The target is a dienelactone hydrolase domain-containing protein from a Gammaproteobacteria bacterium.

Target sequence: MSRHCMIPGPAGNLEAMIDDSNEGSWVIFCHPHPLYGGSMFDAVLDTVEKAVAPLNLSTLRFNFRGVGSSDGEHDHGDGEVNDLVSVVEWLRQAKSPSAVSVAGYSFGSVVASRGVANCNTVSPVVLIAPPTSSMTLANDLMVPVRVIVGDADPFVDLPKLRQWQQHQHDAKIVTIPGADHFFGDQHQALQSATSAIFSEAPRL

Starting minibinder sequence: DDDDDERRYRIRQQLKQLRKALRFSFEMIRDYRRRRRERGGSREERKKLDKDFRRDMLMLIAEMPQNFLDILRQ

Folding the sequences together gives this model.
């Protein structure tokens, strides 16, 4: 049962939706680009949530600054990283989770990659369709990173992503044949890839 | 019931974000046209401006229809 709440953030309150399974493991979702219409209400994030629901993972969606009912204004990634860090810290205090993961889609994957450098107990970090043709993922990540991309996604520079992978401690890339940036007719494959990733994650 | 209220809230917020994206698209076009008219820019600066505009417009044109379709599927 999802509950609406407001989480204190660095630019003011952040709007969130929380589904607490009472099992202690949590996934925080980072939504796609605010200026292109993105918010926590996203179809790709819905598919990720469907993938983790049978695993009894609790979920937290939040709107970055300037989106929905969240305070502040879009800050082109820098402020949004701080929003994510604040949400992780709030979750640790409010729910005392045994494990925290982060899943980011498109713009949200870039924010997630950058935010976990400051939250070294997040495991895994799931990056969905990172737009490597135009944005840069954080480097030298020491936590498990799992990437899901379509091979027909024009916004993912796959050679650049594979070069990036070589510099991470534990990064794996799942490529979905025929999928574009939105995973059009490939949402079942997205769900399956996501479920496999979270099924391998440690549980306490 | 509560599920209907949550769905109506979600759709309202998605429409709000779609309206913001549409407004941003007009602002982006207006800003591009203004910068393109300015004298004194180097050839390299104009090439970068055109490349950045094309990239951003392509992403926006791709995402806005998908956001609309997501609403219709509710």
């Amino acid at each position: 049962m999802s509950r609406h709440c407001m989480i204190p953030g660095p630019a003011g309150n952040l709007e969130a939706m929380i589904d607490d399974s009472n099992e202690g493991s949590w996934v925080i979702f980072c939504h796609p680009h605010p200026l292109y219409g993105g918010s926590m209400f996203d179809a790709v994030l819905d598919t990720v949530e469907k993938a983790v629901a049978p695993l009894n993972l609790s979920t937290l969606r939040f709107n970055f600054r300037g989106v929905g009912s969240s305070d502040g204004e879009h800050d082109h990634g820098d402020g949004e990283v701080n929003d994510l860090v604040s949400v992780v810290e709030w979750l640790r205090q409010a729910k005392s989770p045994s494990a925290v993961s982060v899943a980011g889609y498109s713009f949200g994957s870039v924010v997630a990659s950058r935010g976990v450098a400051n939250c070294n107990t997040v495991s895994p970090v799931v990056l969905i369709a990172p737009p490597t043709s135009s944005m840069t993922l954080a480097n030298d990540l020491m936590v498990p990173v799992r990437v899901i991309v379509g091979d027909a996604d024009p916004f993912v520079d796959l050679p650049k992503l594979r070069q990036w992978q070589q510099h991470q401690h534990d990064a794996k890339i799942v490529t979905i044949p025929g999928a574009d940036h939105f995973f059009g007719d490939q949402h079942q494959a997205l769900q399956s890839a996501t479920s496999a990733i979270f099924s391998e994650a440690p549980r306490l | 019931d509560d599920d209907d209220d949550e769905r109506r809230y979600r759709i309202r917020q998605q429409l709000k974000q779609l309206r913001k994206a549409l407004r941003f698209s007009f602002e982006m076009i207006r800003d591009y046209r203004r910068r393109r008219r300015e004298r004194g820019g180097s050839r390299e600066e104009r090439k970068k401006l055109d490349k950045d505009f094309r990239r951003d417009m392509l992403m926006l044109i791709a995402e806005m229809p998908q956001n609309f379709l997501d609403i219709l599927r509710q």

All structures and binding outcomes here are computed predictions, untested by experiment.

## Mutant 1

Q13H/A21L/F24T alters the binder's first helix, where Gln13, Ala21 and Phe24 rest against target Phe41, Tyr36 and Leu35, respectively. With these mutations, the binder is predicted to bind far less tightly than the starting design, which remains the incumbent, or best design so far. No reliable complex emerges, so contacts cannot explain the loss.

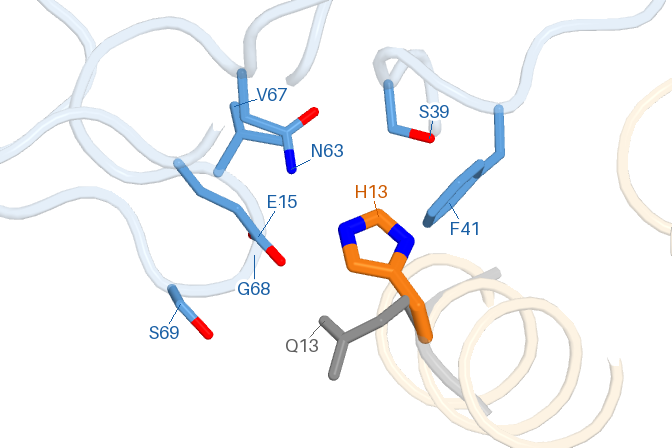
Q13H near target Glu15, Ser39 and Phe41, with the old side chain gray, the new one orange and target residues blue. Throughout, dashed lines are the polar contacts of just the one model drawn; only those that persist from model to model count as bonds in the text.

## Mutant 2

Q17S/K20Q replaces two binder residues that hydrogen-bond to the target backbone, Gln17 at Gly38 and Gly68, and Lys20 at Gly66. All told, this mutant is expected to bind more weakly. Ser17 keeps only a contact with target Gly37, and Gln20 merely grazes the surface, suggesting that the shorter side chains cannot reach their backbone partners.

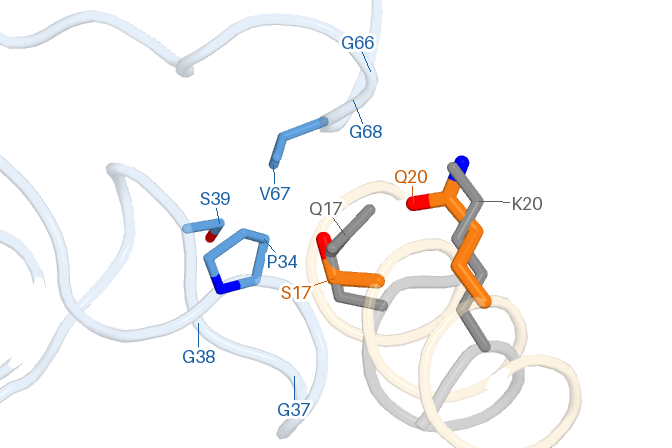
Q17S/K20Q beside target Gly37, Gly38, Gly66 and Gly68.

## Mutant 3

R10W/Q17I/A21Y changes binder Arg10, salt-bridged to target Asp46, along with the backbone-bonding Gln17 and the small Ala21 against target Tyr36. Set against the incumbent, the mutant is a much weaker binder in the prediction. Its placement is uncertain, though lost polar bonds and crowding at position 21 are plausible causes.

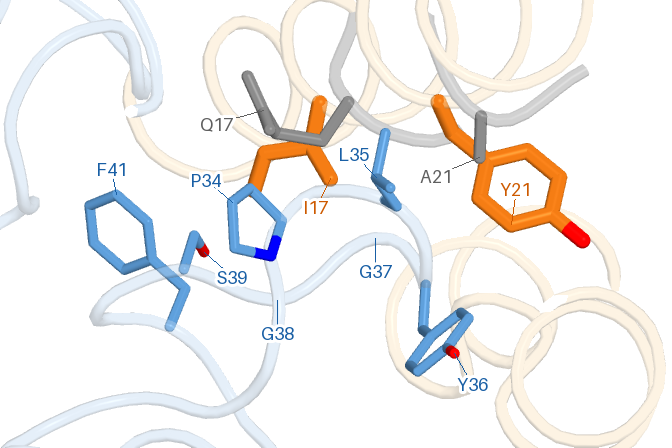
Q17I and A21Y with the target loop from Pro34 to Ser39.

## Mutant 4

Q17L/A21F/R55T again replaces binder Gln17 and Ala21, over target Gly37 and Tyr36, and adds a change at Arg55, which meets target Ser134 from the second helix. This combination greatly weakens predicted binding. The model finds no dependable arrangement; as in mutant 3, position 17 loses its amide and position 21 gains a ring, either of which might be responsible.

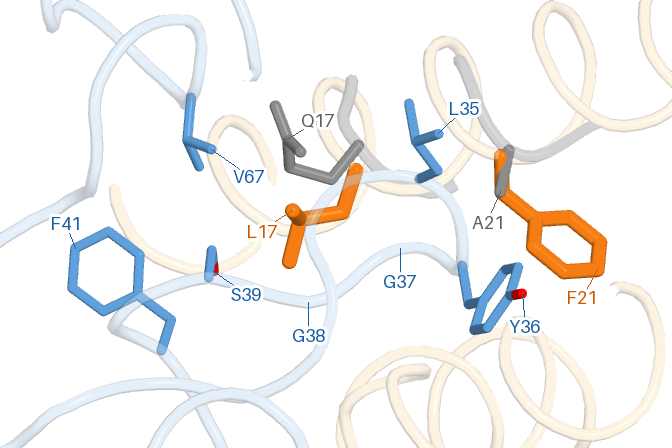
Q17L and A21F, laid onto the earlier design's pose, near target Tyr36, Gly37 and Val67.

## Mutant 5

N67T/D70F replaces binder Asn67, hydrogen-bonded to the backbone of target Tyr36, and binder Asp70, close to the like charge of target Asp42. Computed binding remains comparable, and neither mutation is kept. Phe70 lies against target Phe41 and Asp42, but Thr67 makes no hydrogen bond and binder Arg10 loses its salt bridge, so gains and losses may cancel.

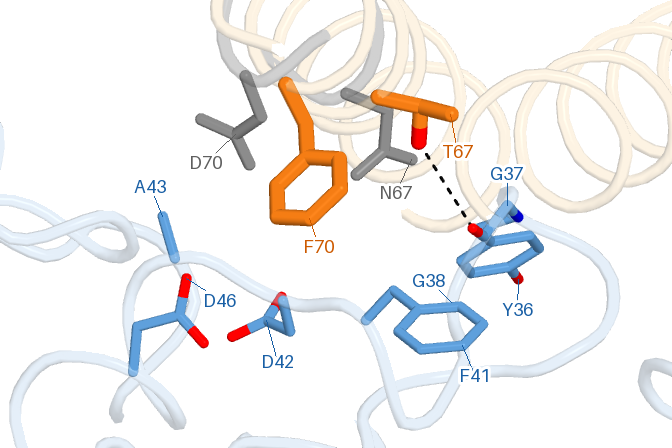
N67T/D70F beside target Tyr36, Gly37, Phe41 and Asp42.

## Mutant 6

K20H/A21M/A62M changes binder Lys20, bonded to target Gly66, and two alanines, one facing target Tyr36 and the other Phe155 and Phe182. With these mutations, the modelled binder holds far less tightly. Both methionines add contacts, yet His20 has no stable partner and binder Gln17 loses its bond to target Gly68. Bulk at position 21 may lift the first helix away from that loop.

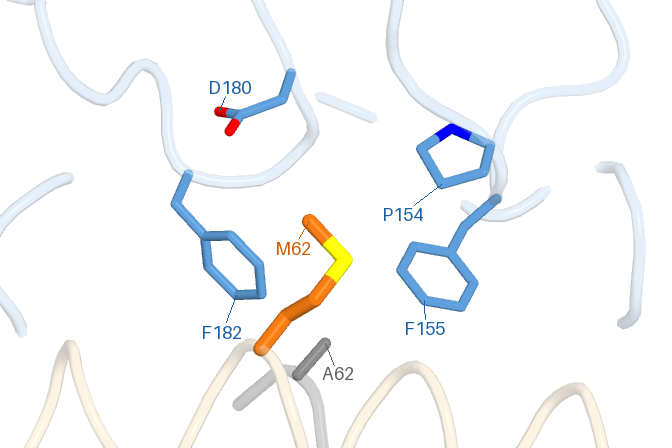
A62M among target Pro154, Phe155 and Phe182.

## Mutant 7

L60E/E63D/M64Q alters three binder residues around target Tyr36: Leu60 leans on it, Glu63 touches both it and target Phe182, and Met64 only brushes it. Overall, the mutant is predicted to bind much more weakly. No trustworthy pose results, but a charge replacing leucine beside an aromatic ring could well be costly.

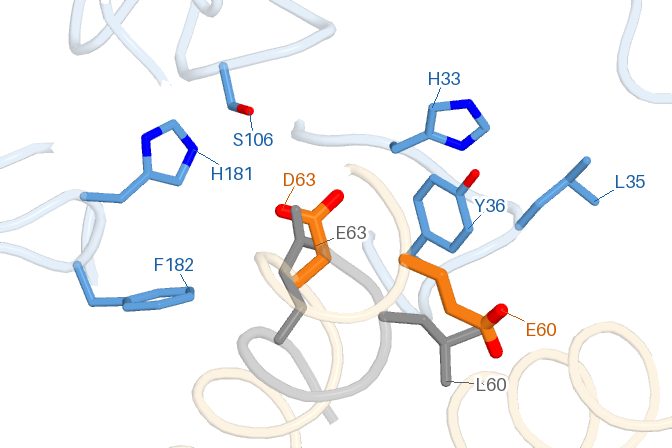
L60E and E63D near target Tyr36, His181 and Phe182.

## Mutant 8

Q14A/D70L truncates binder Gln14, which contacts target Phe41 and bonds to its backbone, and removes the binder's negative charge near target Asp42. Compared with the incumbent, this is a weaker predicted binder. Leu70 touches Asp42, while Ala14 has no lasting contact. Since mutant 5 tolerates a hydrophobic residue at position 70, losing Gln14 is the likelier cause.

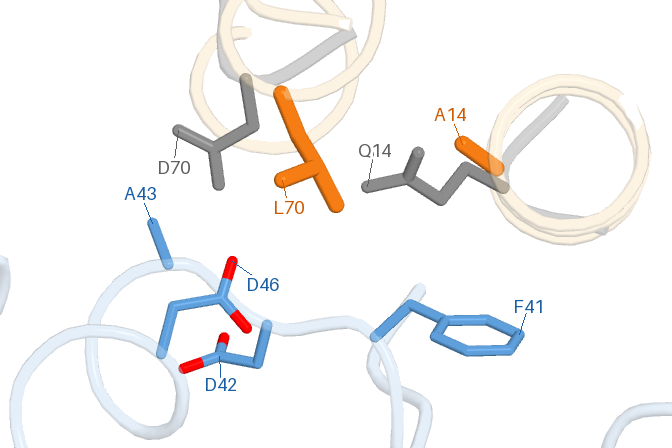
Q14A/D70L beside target Phe41 and Asp42.

## Mutant 9

L60Y/Q66F puts aromatic rings in place of binder Leu60 and Gln66, which contact target Tyr36 and Phe182, respectively. The pair weakens computed binding. Both contacts persist and Phe66 also reaches target Ala43, so the contacts leave the decline unexplained.

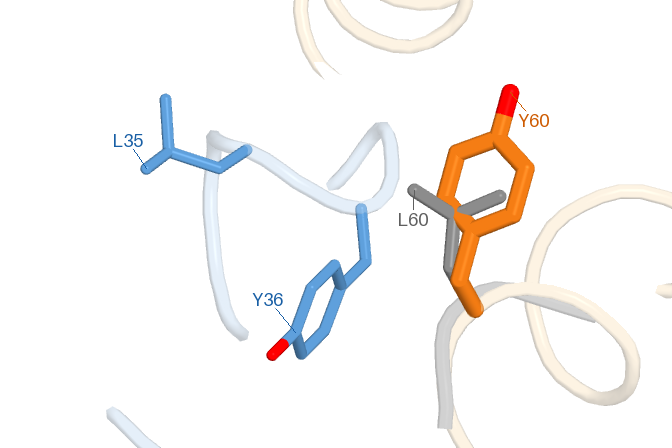
L60Y next to target Leu35 and Tyr36.

## Mutant 10

Q17S/F24W/D56F shortens the binder's backbone-bonding Gln17 and enlarges its Phe24, on target Leu35, and its Asp56, at the edge of target Tyr36. Predicted binding stays about level, and the incumbent stands. Ser17 again lacks the hydrogen bonds, but Trp24 spreads across target Pro34, Leu35 and His74, and Phe56 meets target Tyr36. This added packing may offset the loss.

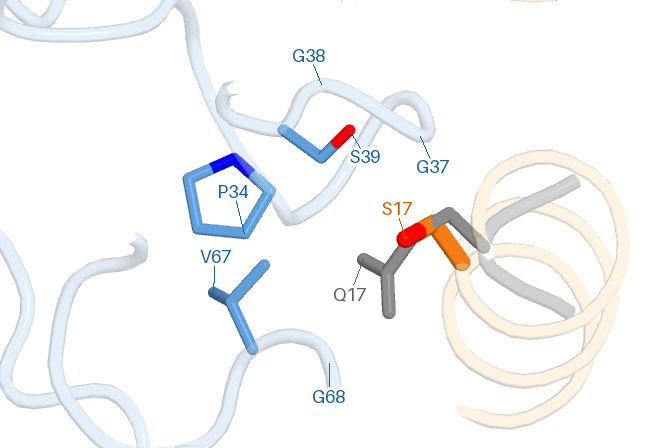
Q17S near target Gly37, Gly38, Val67 and Gly68.

## Mutant 11

F24H/E63Q changes binder Phe24, on target Leu35, and binder Glu63, against target Tyr36 and Phe182. With both mutations, the binder is expected to bind more tightly, and it becomes the incumbent. His24 touches Tyr36 as well as Leu35, Gln63 retains the glutamate's partners, and binder Asn67 gains a bond to the backbone of target Gly37. A neutral amide is probably easier to bury among rings than a carboxylate, although neither mutation is tested alone.

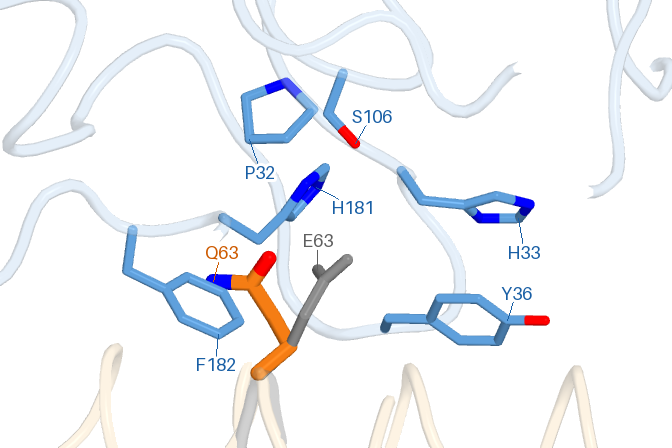
E63Q among target Tyr36, His181 and Phe182.

## Mutant 12

Q14Y/A21N enlarges binder Gln14 and Ala21, which sit against target Phe41 and Tyr36. All told, the modelled mutant binds far more weakly than the new incumbent. Tyr14 finds no consistent partner and Asn21 only skims the target loop, suggesting that one or both sites lack room for the larger residue.

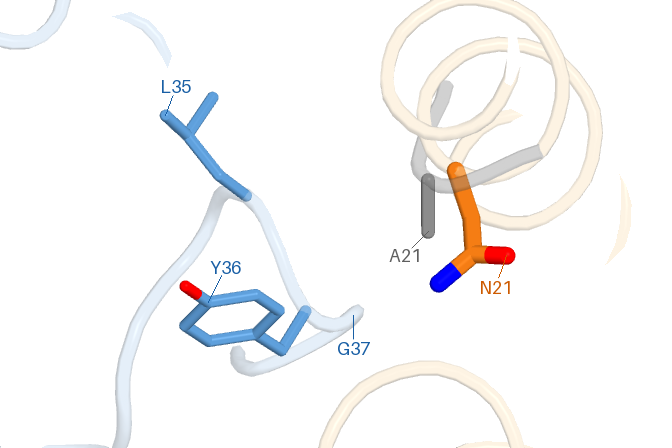
A21N beside target Leu35, Tyr36 and Gly37.

## Mutant 13

M59Y/Q66W replaces binder Met59, nestled among target Tyr36, Phe155 and His181, and binder Gln66, on target Phe182. Set against the incumbent, the mutant is predicted to be an equivalent binder and is not retained. Tyr59 hydrogen-bonds to target Ser106 and His181, and Trp66 adds target Gly184. However, binder Gln63 and Asn67 lose interactions with target Tyr36, perhaps cancelling the benefit.

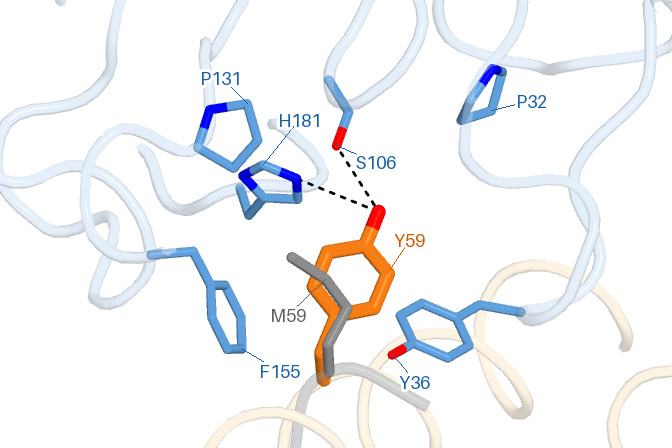
M59Y among target Tyr36, Ser106, Phe155 and His181.

## Mutant 14

Y9L/L58K changes binder Tyr9, which bonds to target Glu15 and touches Phe41, and binder Leu58, just within reach of target Phe155. These mutations leave expected binding much as it is, and are set aside. Leu9 keeps the Phe41 contact and Lys58 settles against Phe155. Binder Gln13 now bonds to target Glu15, possibly standing in for the tyrosine.

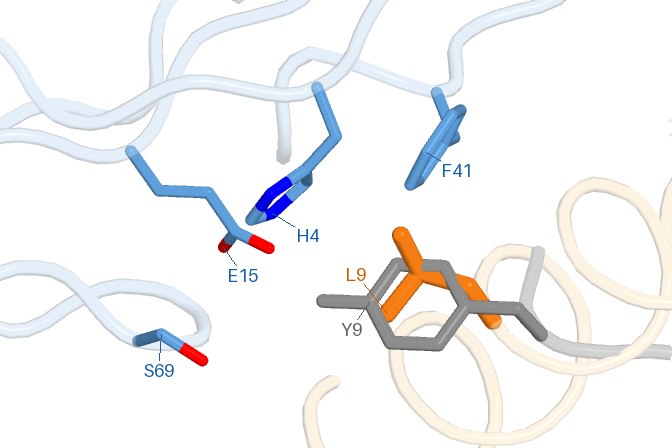
Y9L near target Glu15, Phe41 and Ser69.

## Mutant 15

Q13V/K20R replaces binder Gln13, on target Phe41, and binder Lys20, which in this incumbent scarcely reaches target Gly66. Predicted binding improves, and both mutations are carried forward. Val13 maintains the Phe41 contact, while Arg20 bonds to the Gly66 backbone and lies along target Leu35. Arginine's reach and valine's nonpolar surface may each contribute.

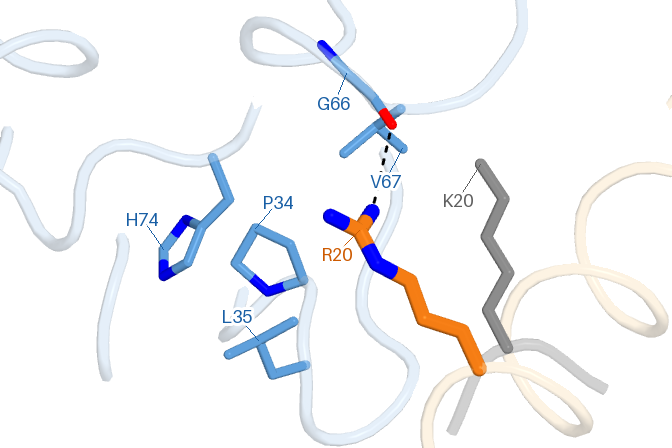
K20R beside target Leu35, Gly66 and Val67.

## Mutant 16

V13N/L60F exchanges the binder's Val13 and Leu60, which abut target Phe41 and Tyr36. With this pair, the binder is computed to bind less tightly. Both contacts survive and Asn13 bonds to target Ser39, but binder Gln14 loses its backbone bond, and binder Gln17 and Arg20 lose some packing. A small shift of the first helix could account for this.

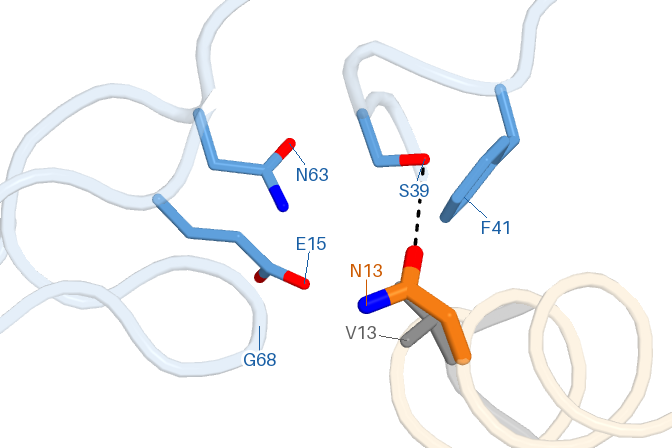
V13N near target Glu15, Ser39 and Phe41.

## Mutant 17

R12K/A62G/N67V changes three binder residues: Arg12, without a regular target contact; Ala62, on target Phe182; and Asn67, bonded to the backbone of target Tyr36. Taken as a whole, the mutant is predicted to bind more strongly and becomes the incumbent. Lys12 stays unengaged, Gly62 hardly meets Phe182, Val67 rests on target Gly37, and binder Arg55 gains target Phe155. The second helix may sit more favorably, but no single mutation can be credited.

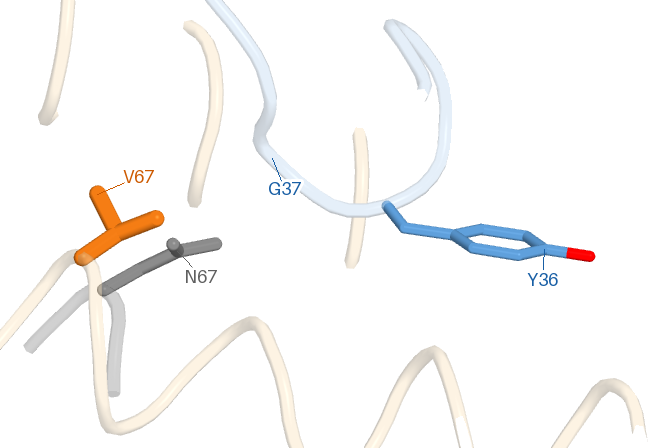
N67V beside target Tyr36 and Gly37.

## The resulting design

Mutant 17 is the best design overall. It carries R12K/Q13V/K20R/F24H/A62G/E63Q/N67V, has a confidently modelled interface, and is predicted to bind far more strongly than the starting design.

Final sequence: DDDDDERRYRIKVQLKQLRRALRHSFEMIRDYRRRRRERGGSREERKKLDKDFRRDMLMLIGQMPQVFLDILRQ

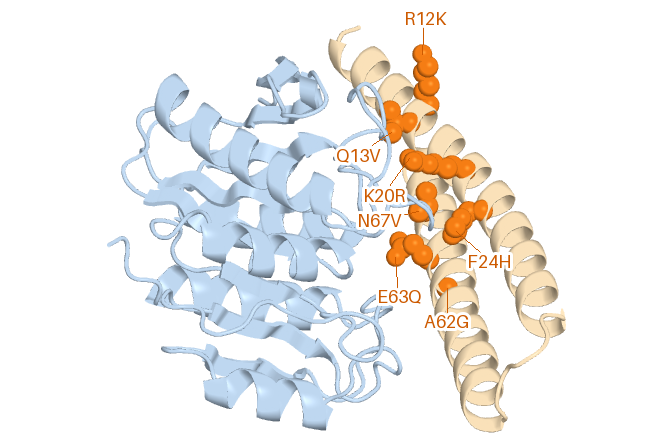
The final complex, with the target pale blue, the binder pale orange and side chains that differ from the start as orange spheres.

## What the predictions favor

This target offers mainly loops, with aromatic rings to cover and glycine backbone to hydrogen-bond. On the binder's first helix, the predictions favor Tyr9, Arg10 and Val13 around target Phe41, and long polar side chains that reach the target backbone: Gln14, Gln17 and Arg20. Binder His24 and a small residue at position 21 suit the surface formed by target Leu35 and Tyr36.

On the second helix, they favor uncharged binder residues (Met59, Leu60, Gln63 and Gln66) against target Tyr36, Phe155 and Phe182, with a small residue at position 62 and valine at 67.

The changes to avoid in the binder are enlarging Ala21, which accompanies a large predicted loss every time, and replacing Gln14 or Leu60, which always accompanies a decline. Losing Gln17 is tolerated only alongside added packing elsewhere, and new aromatic bulk yields no net predicted gain. Because every mutant combines mutations, these preferences remain inferences about individual positions.